How does a small protein grip a surface that is greasy in the middle and charged around the edge? That is the problem posed by this face of the HTH LytTR-type domain-containing protein from Prevotellaceae. Leucine, isoleucine and alanine side chains offer a patch to cover, while acidic and basic residues nearby each ask for a suitable partner. The binder is a nanobody, which meets the patch mainly through its three loops (CDRs). The structures and the verdicts on binding below are all computed predictions; nobody has measured them.

Target sequence: MPTHMKYTIFNRRTELLRVPLAKAMFYEAYGNYCYGVFPNKQKVMLPVGLTTVEEMLHKQAAETAPTFLRIGKRYIVNADMIVQVNLTNHKLVLSDFEHEGNFALPMSKEALKTIKRLYEDNTLWK

Starting nanobody, the first current lead: QVQLQESGGGLVQAGGSLRLSCKASGISTEIAWVTWYRQAPGKERELVALIDIFDEPKTVDSVKGRFTISRDNVQNTVYLEMNNLKPEDTAVYYCNATIPNPRFGYWGQGTQVTVSS

A model of the two together, with the target as the first chain:
Amino acid sequence: MPTHMKYTIFNRRTELLRVPLAKAMFYEAYGNYCYGVFPNKQKVMLPVGLTTVEEMLHKQAAETAPTFLRIGKRYIVNADMIVQVNLTNHKLVLSDFEHEGNFALPMSKEALKTIKRLYEDNTLWK
Amino acid sequence: QVQLQESGGGLVQAGGSLRLSCKASGISTEIAWVTWYRQAPGKERELVALIDIFDEPKTVDSVKGRFTISRDNVQNTVYLEMNNLKPEDTAVYYCNATIPNPRFGYWGQGTQVTVSS
Repeated sequence: MPTHMKYTIFNRRTELLRVPLAKAMFYEAYGNYCYGVFPNKQKVMLPVGLTTVEEMLHKQAAETAPTFLRIGKRYIVNADMIVQVNLTNHKLVLSDFEHEGNFALPMSKEALKTIKRLYEDNTLWK
Repeated sequence: QVQLQESGGGLVQAGGSLRLSCKASGISTEIAWVTWYRQAPGKERELVALIDIFDEPKTVDSVKGRFTISRDNVQNTVYLEMNNLKPEDTAVYYCNATIPNPRFGYWGQGTQVTVSS
């Protein structure tokens, strides 16, 4: 069935991870690795960095539309989960409205202004 | 009436260059990603390059150093510069422009690139 969730396998000497990358709320850099943070607040450390995860996600979206937005060196964010761009507090807030709680991601006002433009009229393409 | 128009494909000898263009019109919000994919006969569609709202270009390892993606906001066009072309680059190249709200991806019709040896 084409609607079944896709899993990515990370096979290491001492463990195997089977992760549905596209279900994450966001990814955050951690040295040469990253953490995937999921709606149930589960945190999964991946043995690859953000650039590799970004490529994997866009590859999985080859027959559909991309969902994940790379933000600087620190984050990859599921754009479907953005619920607030808070310029005053320097936060991007994510929620799926299905699980309790939300995720408040600190980032620069410049990055937040750029993200905010995604939801405003775009005169450059009119 | 959102329209994506791809152009610039054709037949070229190995080692040659082409520039593909993807011109978008009718989109009223910012485009979150413009992505180039390619598909060779009998193979899965594969990512080639993308550029996002932060104007950060990215390419996959197989074309790194040979292909460059760029954006011209005056002409509302995204380019894929393809240098040192190889027969294995032969494919139909597609651009995709994705907006976030509601999330939707617009596809061009594809442009054929054929690299002869």

Residues are numbered sequentially along each chain. On the target, Leu69, Ile71, Ala111, Thr114 and Leu118 form much of the greasy patch; Glu54, Glu55, Asp80 and Arg117 supply charge around it.

**Mutant 1: positions 32, 54 and 104**

Briefly: leucine in place of Ala32, leucine in place of Phe54 and proline in place of Phe104, and predicted binding? In the current lead, Ala32 (CDR1) lies against target Leu118. Phe54 (CDR2) covers target Leu69, Ile71, Ala111, Thr114 and Ile115, and Phe104 (CDR3) only grazes Ala65.

Impairs it, by a large margin. The model finds no dependable placement, so there are no new contacts to read. One possible reason is that leucine is too bulky beside Leu118. The lead stays.

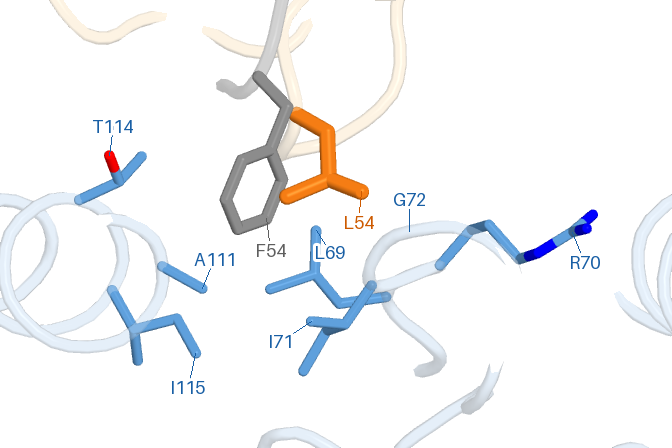
Leucine in place of Phe54, laid onto the earlier pose near target Leu69, Ile71, Ala111, Thr114 and Ile115; old side chain gray, new one orange, target blue. In every panel, a dashed line is a polar contact in that particular model; only those that persist from model to model count as bonds in the text.

**Mutant 2: positions 28, 33 and 53**

True or false: threonine in place of Ser28, isoleucine in place of Trp33 and valine in place of Ile53 would cost the binder some of its predicted binding. Ser28 (CDR1) shares a backbone-to-backbone hydrogen bond with target Asn122. Trp33 (CDR1) spreads over His58, Pro66, Thr67, Phe68 and Leu69, and its side chain hydrogen-bonds to the backbone of Phe68. Ile53 (CDR2) touches Thr114, Arg117 and Leu118.

True; a large loss is predicted, and the pose dissolves. Isoleucine is smaller than tryptophan and its side chain cannot hydrogen-bond, which probably matters, though the three changes are not separated. The lead stays.

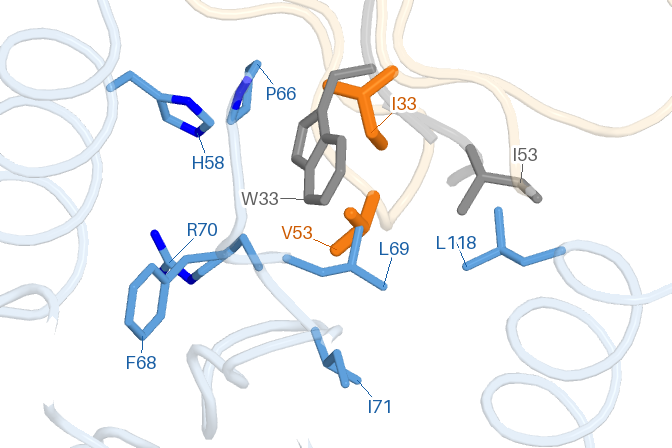
Isoleucine in place of Trp33 and valine in place of Ile53, laid onto the earlier pose near target His58, Pro66, Phe68, Leu69 and Leu118.

**Mutant 3: positions 32, 52 and 58**

Rate leucine in place of Ala32, asparagine in place of Asp52 and leucine in place of Lys58: predicted to help, hurt, or be neutral? Ala32 lies against target Leu118. Asp52 (CDR2) sits near Glu54, negative facing negative. Lys58 (CDR2) forms a salt bridge with Glu54, but is also near the positive Arg70.

Hurts, and severely, according to the prediction. Again no trustworthy pose emerges. Leucine at 32 is a suspect once more for its size, but nothing here isolates it. The lead stays.

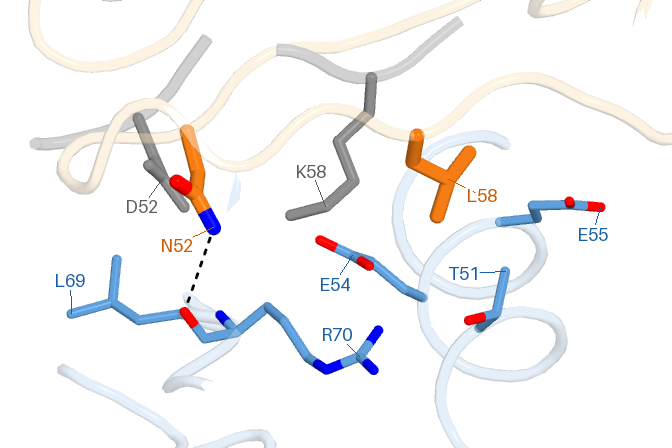
Leucine in place of Lys58 and asparagine in place of Asp52, near target Thr51, Glu54, Glu55, Leu69 and Arg70.

**Mutant 4: positions 32 and 54**

I hope you don't mind my asking, but do leucine in place of Ala32 and leucine in place of Phe54 reduce how well the binder is expected to hold the target? Ala32 touches target Leu118, and Phe54 fills the patch from Leu69 to Ile115.

Yes, the predicted hold is much reduced, and the model cannot place the binder reliably. This pair also appears in the first mutant, so proline at 104 is not needed for the failure. Extra bulk at 32 remains a plausible cause. The lead stays.

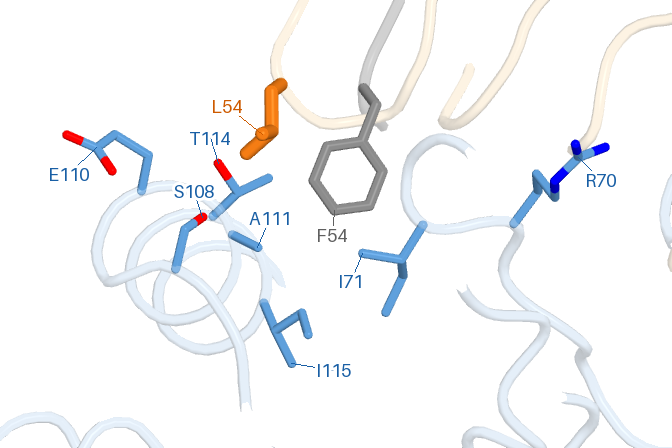
Leucine in place of Phe54, near target Arg70, Ile71, Ala111, Thr114 and Ile115.

**Mutant 5: positions 54, 58 and 104**

Briefly: leucine in place of Phe54, leucine in place of Lys58 and proline in place of Phe104, and predicted binding? Phe54 covers the greasy patch, Lys58 pairs with target Glu54, and Phe104 grazes Ala65.

Impairs it, again by a wide margin, with no settled pose. Ala32 is untouched here, so it cannot be blamed. Leucine at 58 gives up the positive charge facing Glu54, which may contribute, but the three changes stay entangled. The lead stays.

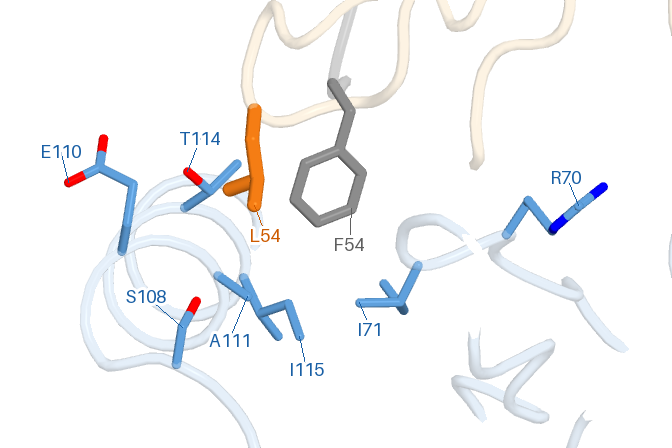
Leucine in place of Phe54, near target Arg70, Ile71, Ser108, Ala111, Thr114 and Ile115.

**Mutant 6: positions 29 and 30**

True or false: serine in place of Thr29 and proline in place of Glu30 would cost the binder some of its predicted binding. Thr29 (CDR1) brushes target Leu118, Glu120 and Asn122. Glu30 (CDR1) touches Arg117, Leu118 and Asn122, and forms a salt bridge with Arg117.

False; predicted binding is about the same. Pro30 now touches only Leu118, Ser29 makes no lasting contact, and the backbone hydrogen bond between Ser28 and Asn122 is gone. The salt bridge to Arg117 therefore seems to add little overall. With no gain, the lead stays.

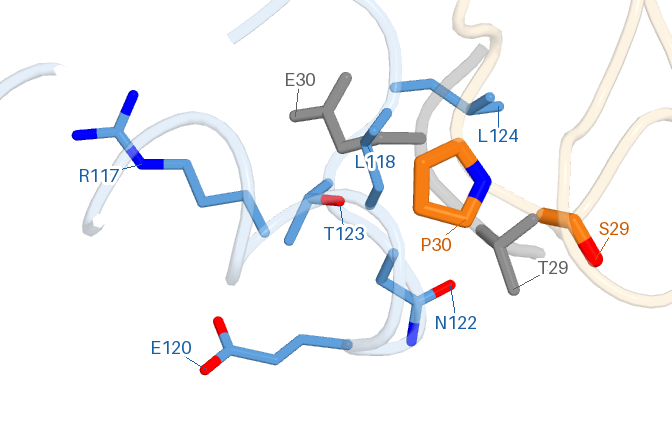
Proline in place of Glu30 and serine in place of Thr29, near target Arg117, Leu118, Glu120, Asn122 and Thr123.

**Mutant 7: positions 56, 58 and 103**

Rate serine in place of Glu56, leucine in place of Lys58 and lysine in place of Arg103: predicted to help, hurt, or be neutral? Glu56 (CDR2) has no lasting contact with the target. Lys58 pairs with target Glu54. Arg103 (CDR3) forms a salt bridge with Asp80 and hydrogen-bonds to Thr67 and to the backbone of Ala65.

Hurts, with a large predicted loss and no reliable pose. Lysine keeps the positive charge at 103, whereas leucine at 58 abandons its own opposite Glu54; that may be the costlier swap, though this mutant cannot prove it. The lead stays.

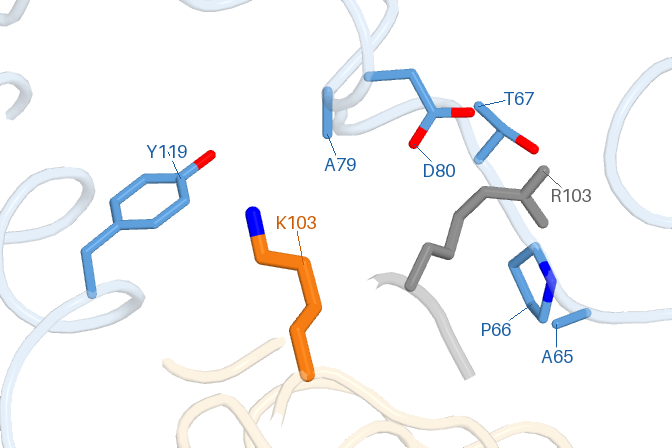
Lysine in place of Arg103, laid onto the earlier pose near target Ala65, Pro66, Thr67, Asp80 and Tyr119.

**Mutant 8: positions 52, 100 and 103**

I hope you don't mind my asking, but do asparagine in place of Asp52, leucine in place of Pro100 and lysine in place of Arg103 reduce how well the binder is expected to hold the target? Asp52 sits near target Glu54, Pro100 (CDR3) touches Leu118 and Tyr119, and Arg103 pairs with Asp80.

No, the predicted hold becomes firmer. Asn52 touches Leu69 and hydrogen-bonds to the backbone of Arg70. Leu100 adds Ala79 to its contacts, and Lys103 keeps the salt bridge to Asp80. Removing a negative charge near Glu54 probably helps, but the three share the credit. This mutant becomes the current lead.

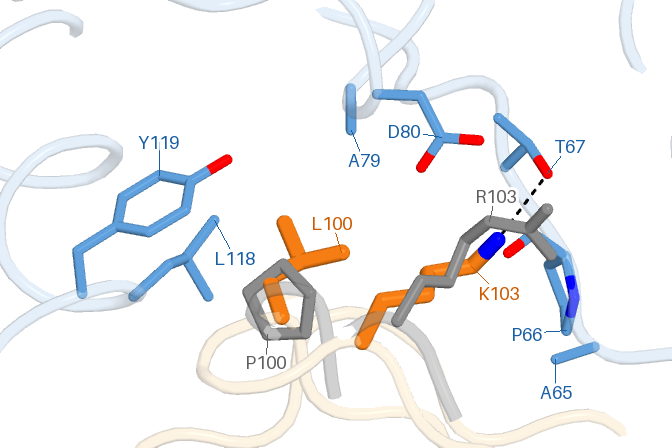
Lysine in place of Arg103 and leucine in place of Pro100, near target Ala65, Thr67, Ala79, Asp80, Leu118 and Tyr119.

**Mutant 9: positions 32, 54 and 104 in the new lead**

Briefly: leucine in place of Ala32, leucine in place of Phe54 and proline in place of Phe104, this time in the new lead, and predicted binding? Ala32 and Phe54 touch the same target residues as before, while Phe104 no longer has a lasting contact.

Impairs it, heavily. As in the first mutant, the pose is lost, so the new lead's changes do not rescue this trio. Crowding at 32 is still a reasonable inference. The lead stays.

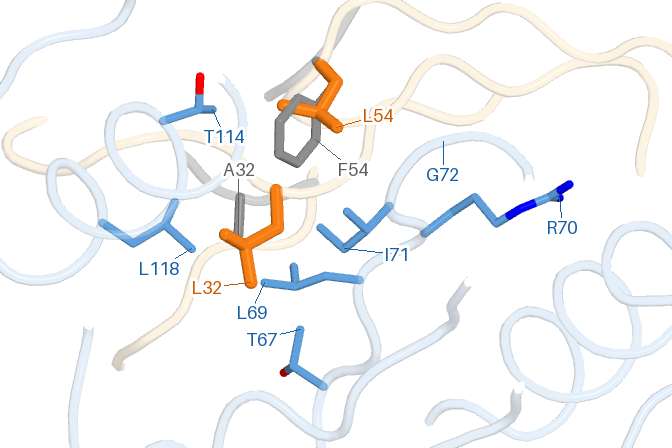
Leucine in place of Phe54 and leucine in place of Ala32, near target Leu69, Ile71, Thr114 and Leu118.

**Mutant 10: positions 50 and 100**

True or false: proline in place of Leu50 and serine in place of Leu100 would cost the binder some of its predicted binding. Leu50 (CDR2) rests on target His58, and Leu100 touches Ala79, Leu118 and Tyr119.

True; the predicted loss is large, and no pose can be trusted. Serine is smaller and more polar than leucine, a poor match for Ala79 and Leu118, but proline at 50 may share the blame. The lead stays.

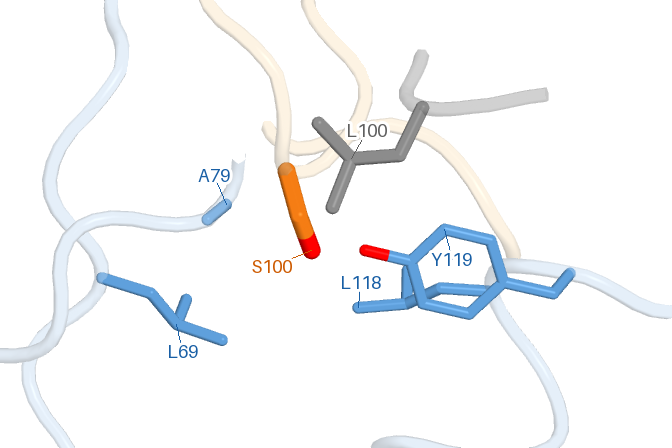
Serine in place of Leu100, laid onto the earlier pose near target Leu69, Ala79, Leu118 and Tyr119.

**Mutant 11: positions 101, 103 and 105**

Rate arginine in place of Asn101, glutamine in place of Lys103 and arginine in place of Gly105: predicted to help, hurt, or be neutral? Asn101 (CDR3) touches target Tyr119 and hydrogen-bonds to its backbone. Lys103 pairs with Asp80 and hydrogen-bonds to Thr67 and the backbone of Pro66. Gly105 (CDR3) just skims Ala65.

Hurts, badly, by the model's reckoning, and the binder has no firm placement. Glutamine is uncharged and cannot keep the salt bridge to Asp80, a likely part of the cost. The lead stays.

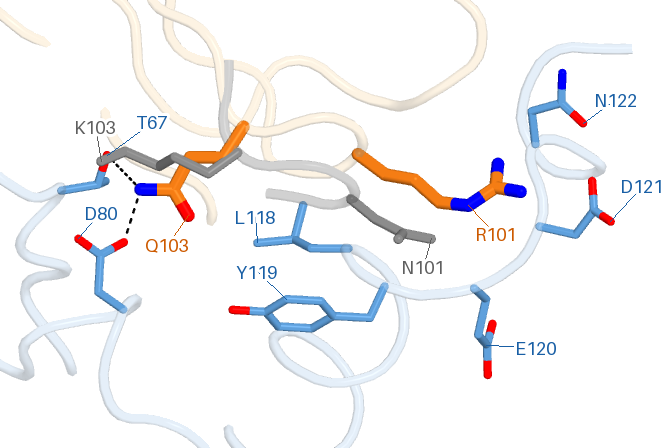
Glutamine in place of Lys103 and arginine in place of Asn101, near target Thr67, Asp80, Leu118 and Tyr119.

**Mutant 12: positions 30 and 58**

I hope you don't mind my asking, but do proline in place of Glu30 and leucine in place of Lys58 reduce how well the binder is expected to hold the target? Glu30 forms a salt bridge with target Arg117. Lys58, in this lead, rests on Thr51 and no longer pairs with Glu54.

No, the predicted hold becomes firmer. Pro30 touches Arg117 and Thr123, and Leu58 lies along Glu54 and Glu55. With its salt bridge already absent, Lys58 probably had little charge pairing to lose. The two changes are not separated. This mutant becomes the current lead.

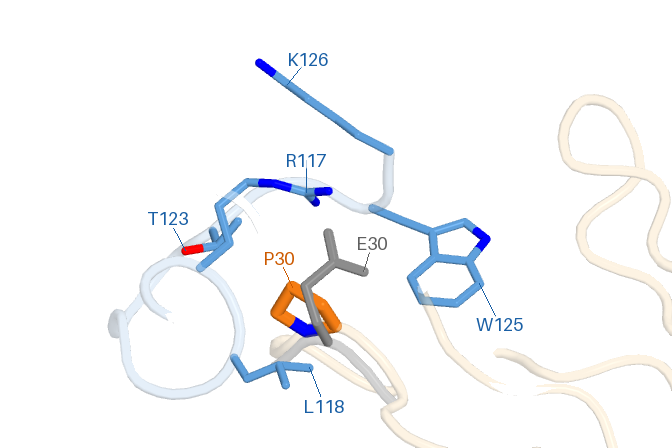
Proline in place of Glu30, near target Arg117, Leu118, Thr123, Trp125 and Lys126.

**Mutant 13: positions 28, 54 and 96**

Briefly: tyrosine in place of Ser28, aspartate in place of Phe54 and threonine in place of Asn96, and predicted binding? Ser28 skims target Asn122 and Thr123, Phe54 covers the greasy patch, and Asn96 (CDR3) has no lasting contact.

Impairs it, by a large margin, leaving no usable pose. A negative charge set against Leu69, Ile71 and Ala111 is the likeliest trouble, though it did not act alone. The lead stays.

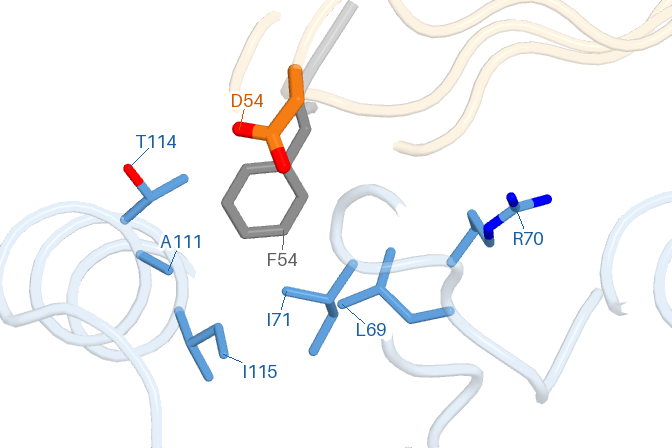
Aspartate in place of Phe54, laid onto the earlier pose near target Leu69, Ile71, Ala111, Thr114 and Ile115.

**Mutant 14: positions 34, 54 and 56**

True or false: threonine in place of Val34, leucine in place of Phe54 and serine in place of Glu56 would cost the binder some of its predicted binding. Val34 (CDR1) does not touch the target. Phe54 covers Leu69, Ile71, Ala111, Thr114 and Ile115. Glu56 touches Arg70 and Gly72, and hydrogen-bonds to the backbone of Gly72.

False; the binder gains predicted binding. Leu54 keeps Ile71, Ala111 and Thr114, Ser56 keeps Arg70, and Thr34 stays clear of the target. Leucine still suits a greasy patch, but the contacts shrink overall, so they do not explain the gain. This mutant becomes the current lead.

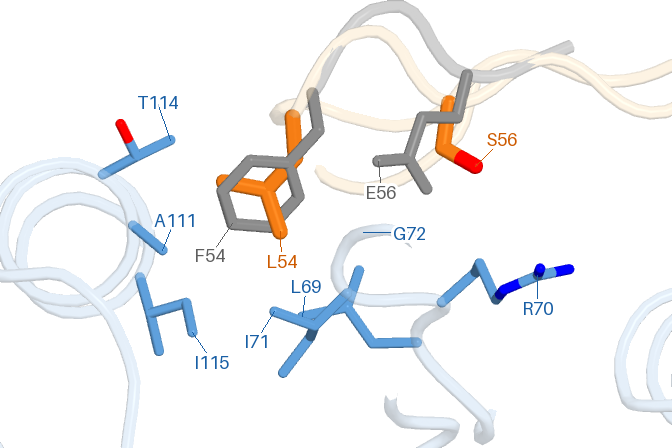
Leucine in place of Phe54 and serine in place of Glu56, near target Leu69, Arg70, Ile71, Gly72, Ala111 and Thr114.

**Mutant 15: positions 32, 52 and 98**

Rate phenylalanine in place of Ala32, tryptophan in place of Asn52 and phenylalanine in place of Thr98: predicted to help, hurt, or be neutral? Ala32 touches target Leu118, Asn52 touches Leu69 and hydrogen-bonds to the backbone of Arg70, and Thr98 (CDR3) touches Pro66.

Hurts, with a large predicted loss and no dependable pose. All three new side chains are much bigger, so crowding is the natural inference, without saying where. The lead stays.

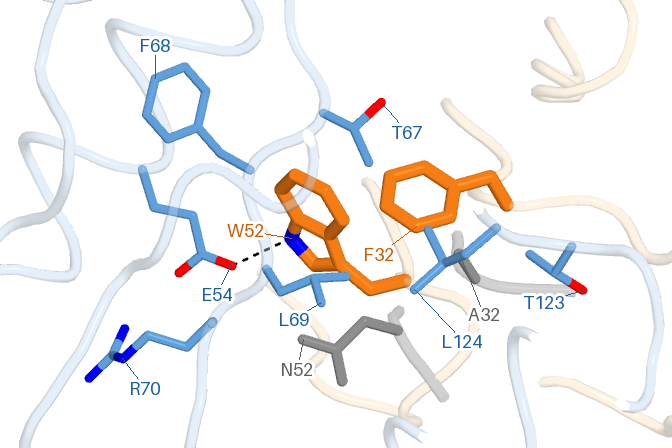
Phenylalanine in place of Ala32 and tryptophan in place of Asn52, near target Glu54, Phe68, Leu69, Arg70 and Thr123.

**What this target wants from a binder**

The best design overall is mutant 14, predicted to bind far better than the starting nanobody.

Final sequence: QVQLQESGGGLVQAGGSLRLSCKASGISTPIAWTTWYRQAPGKERELVALINILDSPLTVDSVKGRFTISRDNVQNTVYLEMNNLKPEDTAVYYCNATILNPKFGYWGQGTQVTVSS

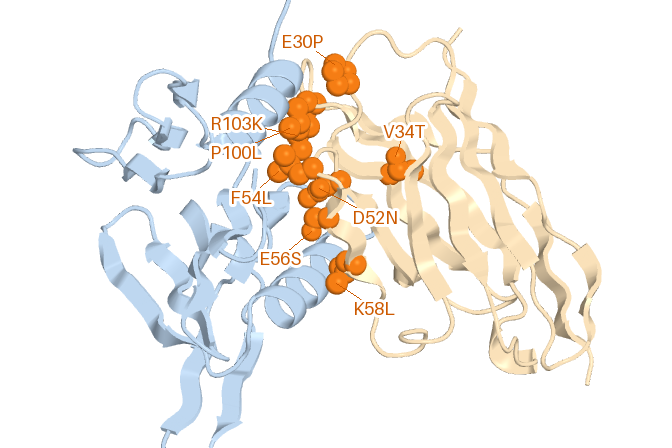
The whole final complex, target pale blue and binder pale orange, with the side chains that differ from the start as orange spheres.

The predictions favor a greasy core with a few well-placed polar contacts. Position 33 favors tryptophan, which covers Pro66 to Leu69. Position 54 needs a greasy side chain: phenylalanine and leucine both appear in leads, although leucine also appears in four failures, always with other changes. Aspartate there fares badly. Leucine at 100 suits Leu118 and Tyr119, and serine does not seem to.

Around the edge, position 103 favors a positive charge facing Asp80, and position 52 favors asparagine, close to Arg70 and without aspartate's charge near Glu54. Leucine at 58 is favored only once Lys58 has lost its salt bridge to Glu54; the three earlier attempts failed in company. Proline at 30 is tolerated.

What to avoid: bulk at position 32, where leucine and phenylalanine fail every time, and proline at 104, present in three failures. Neither was tested alone, so treat both as strong suspicions.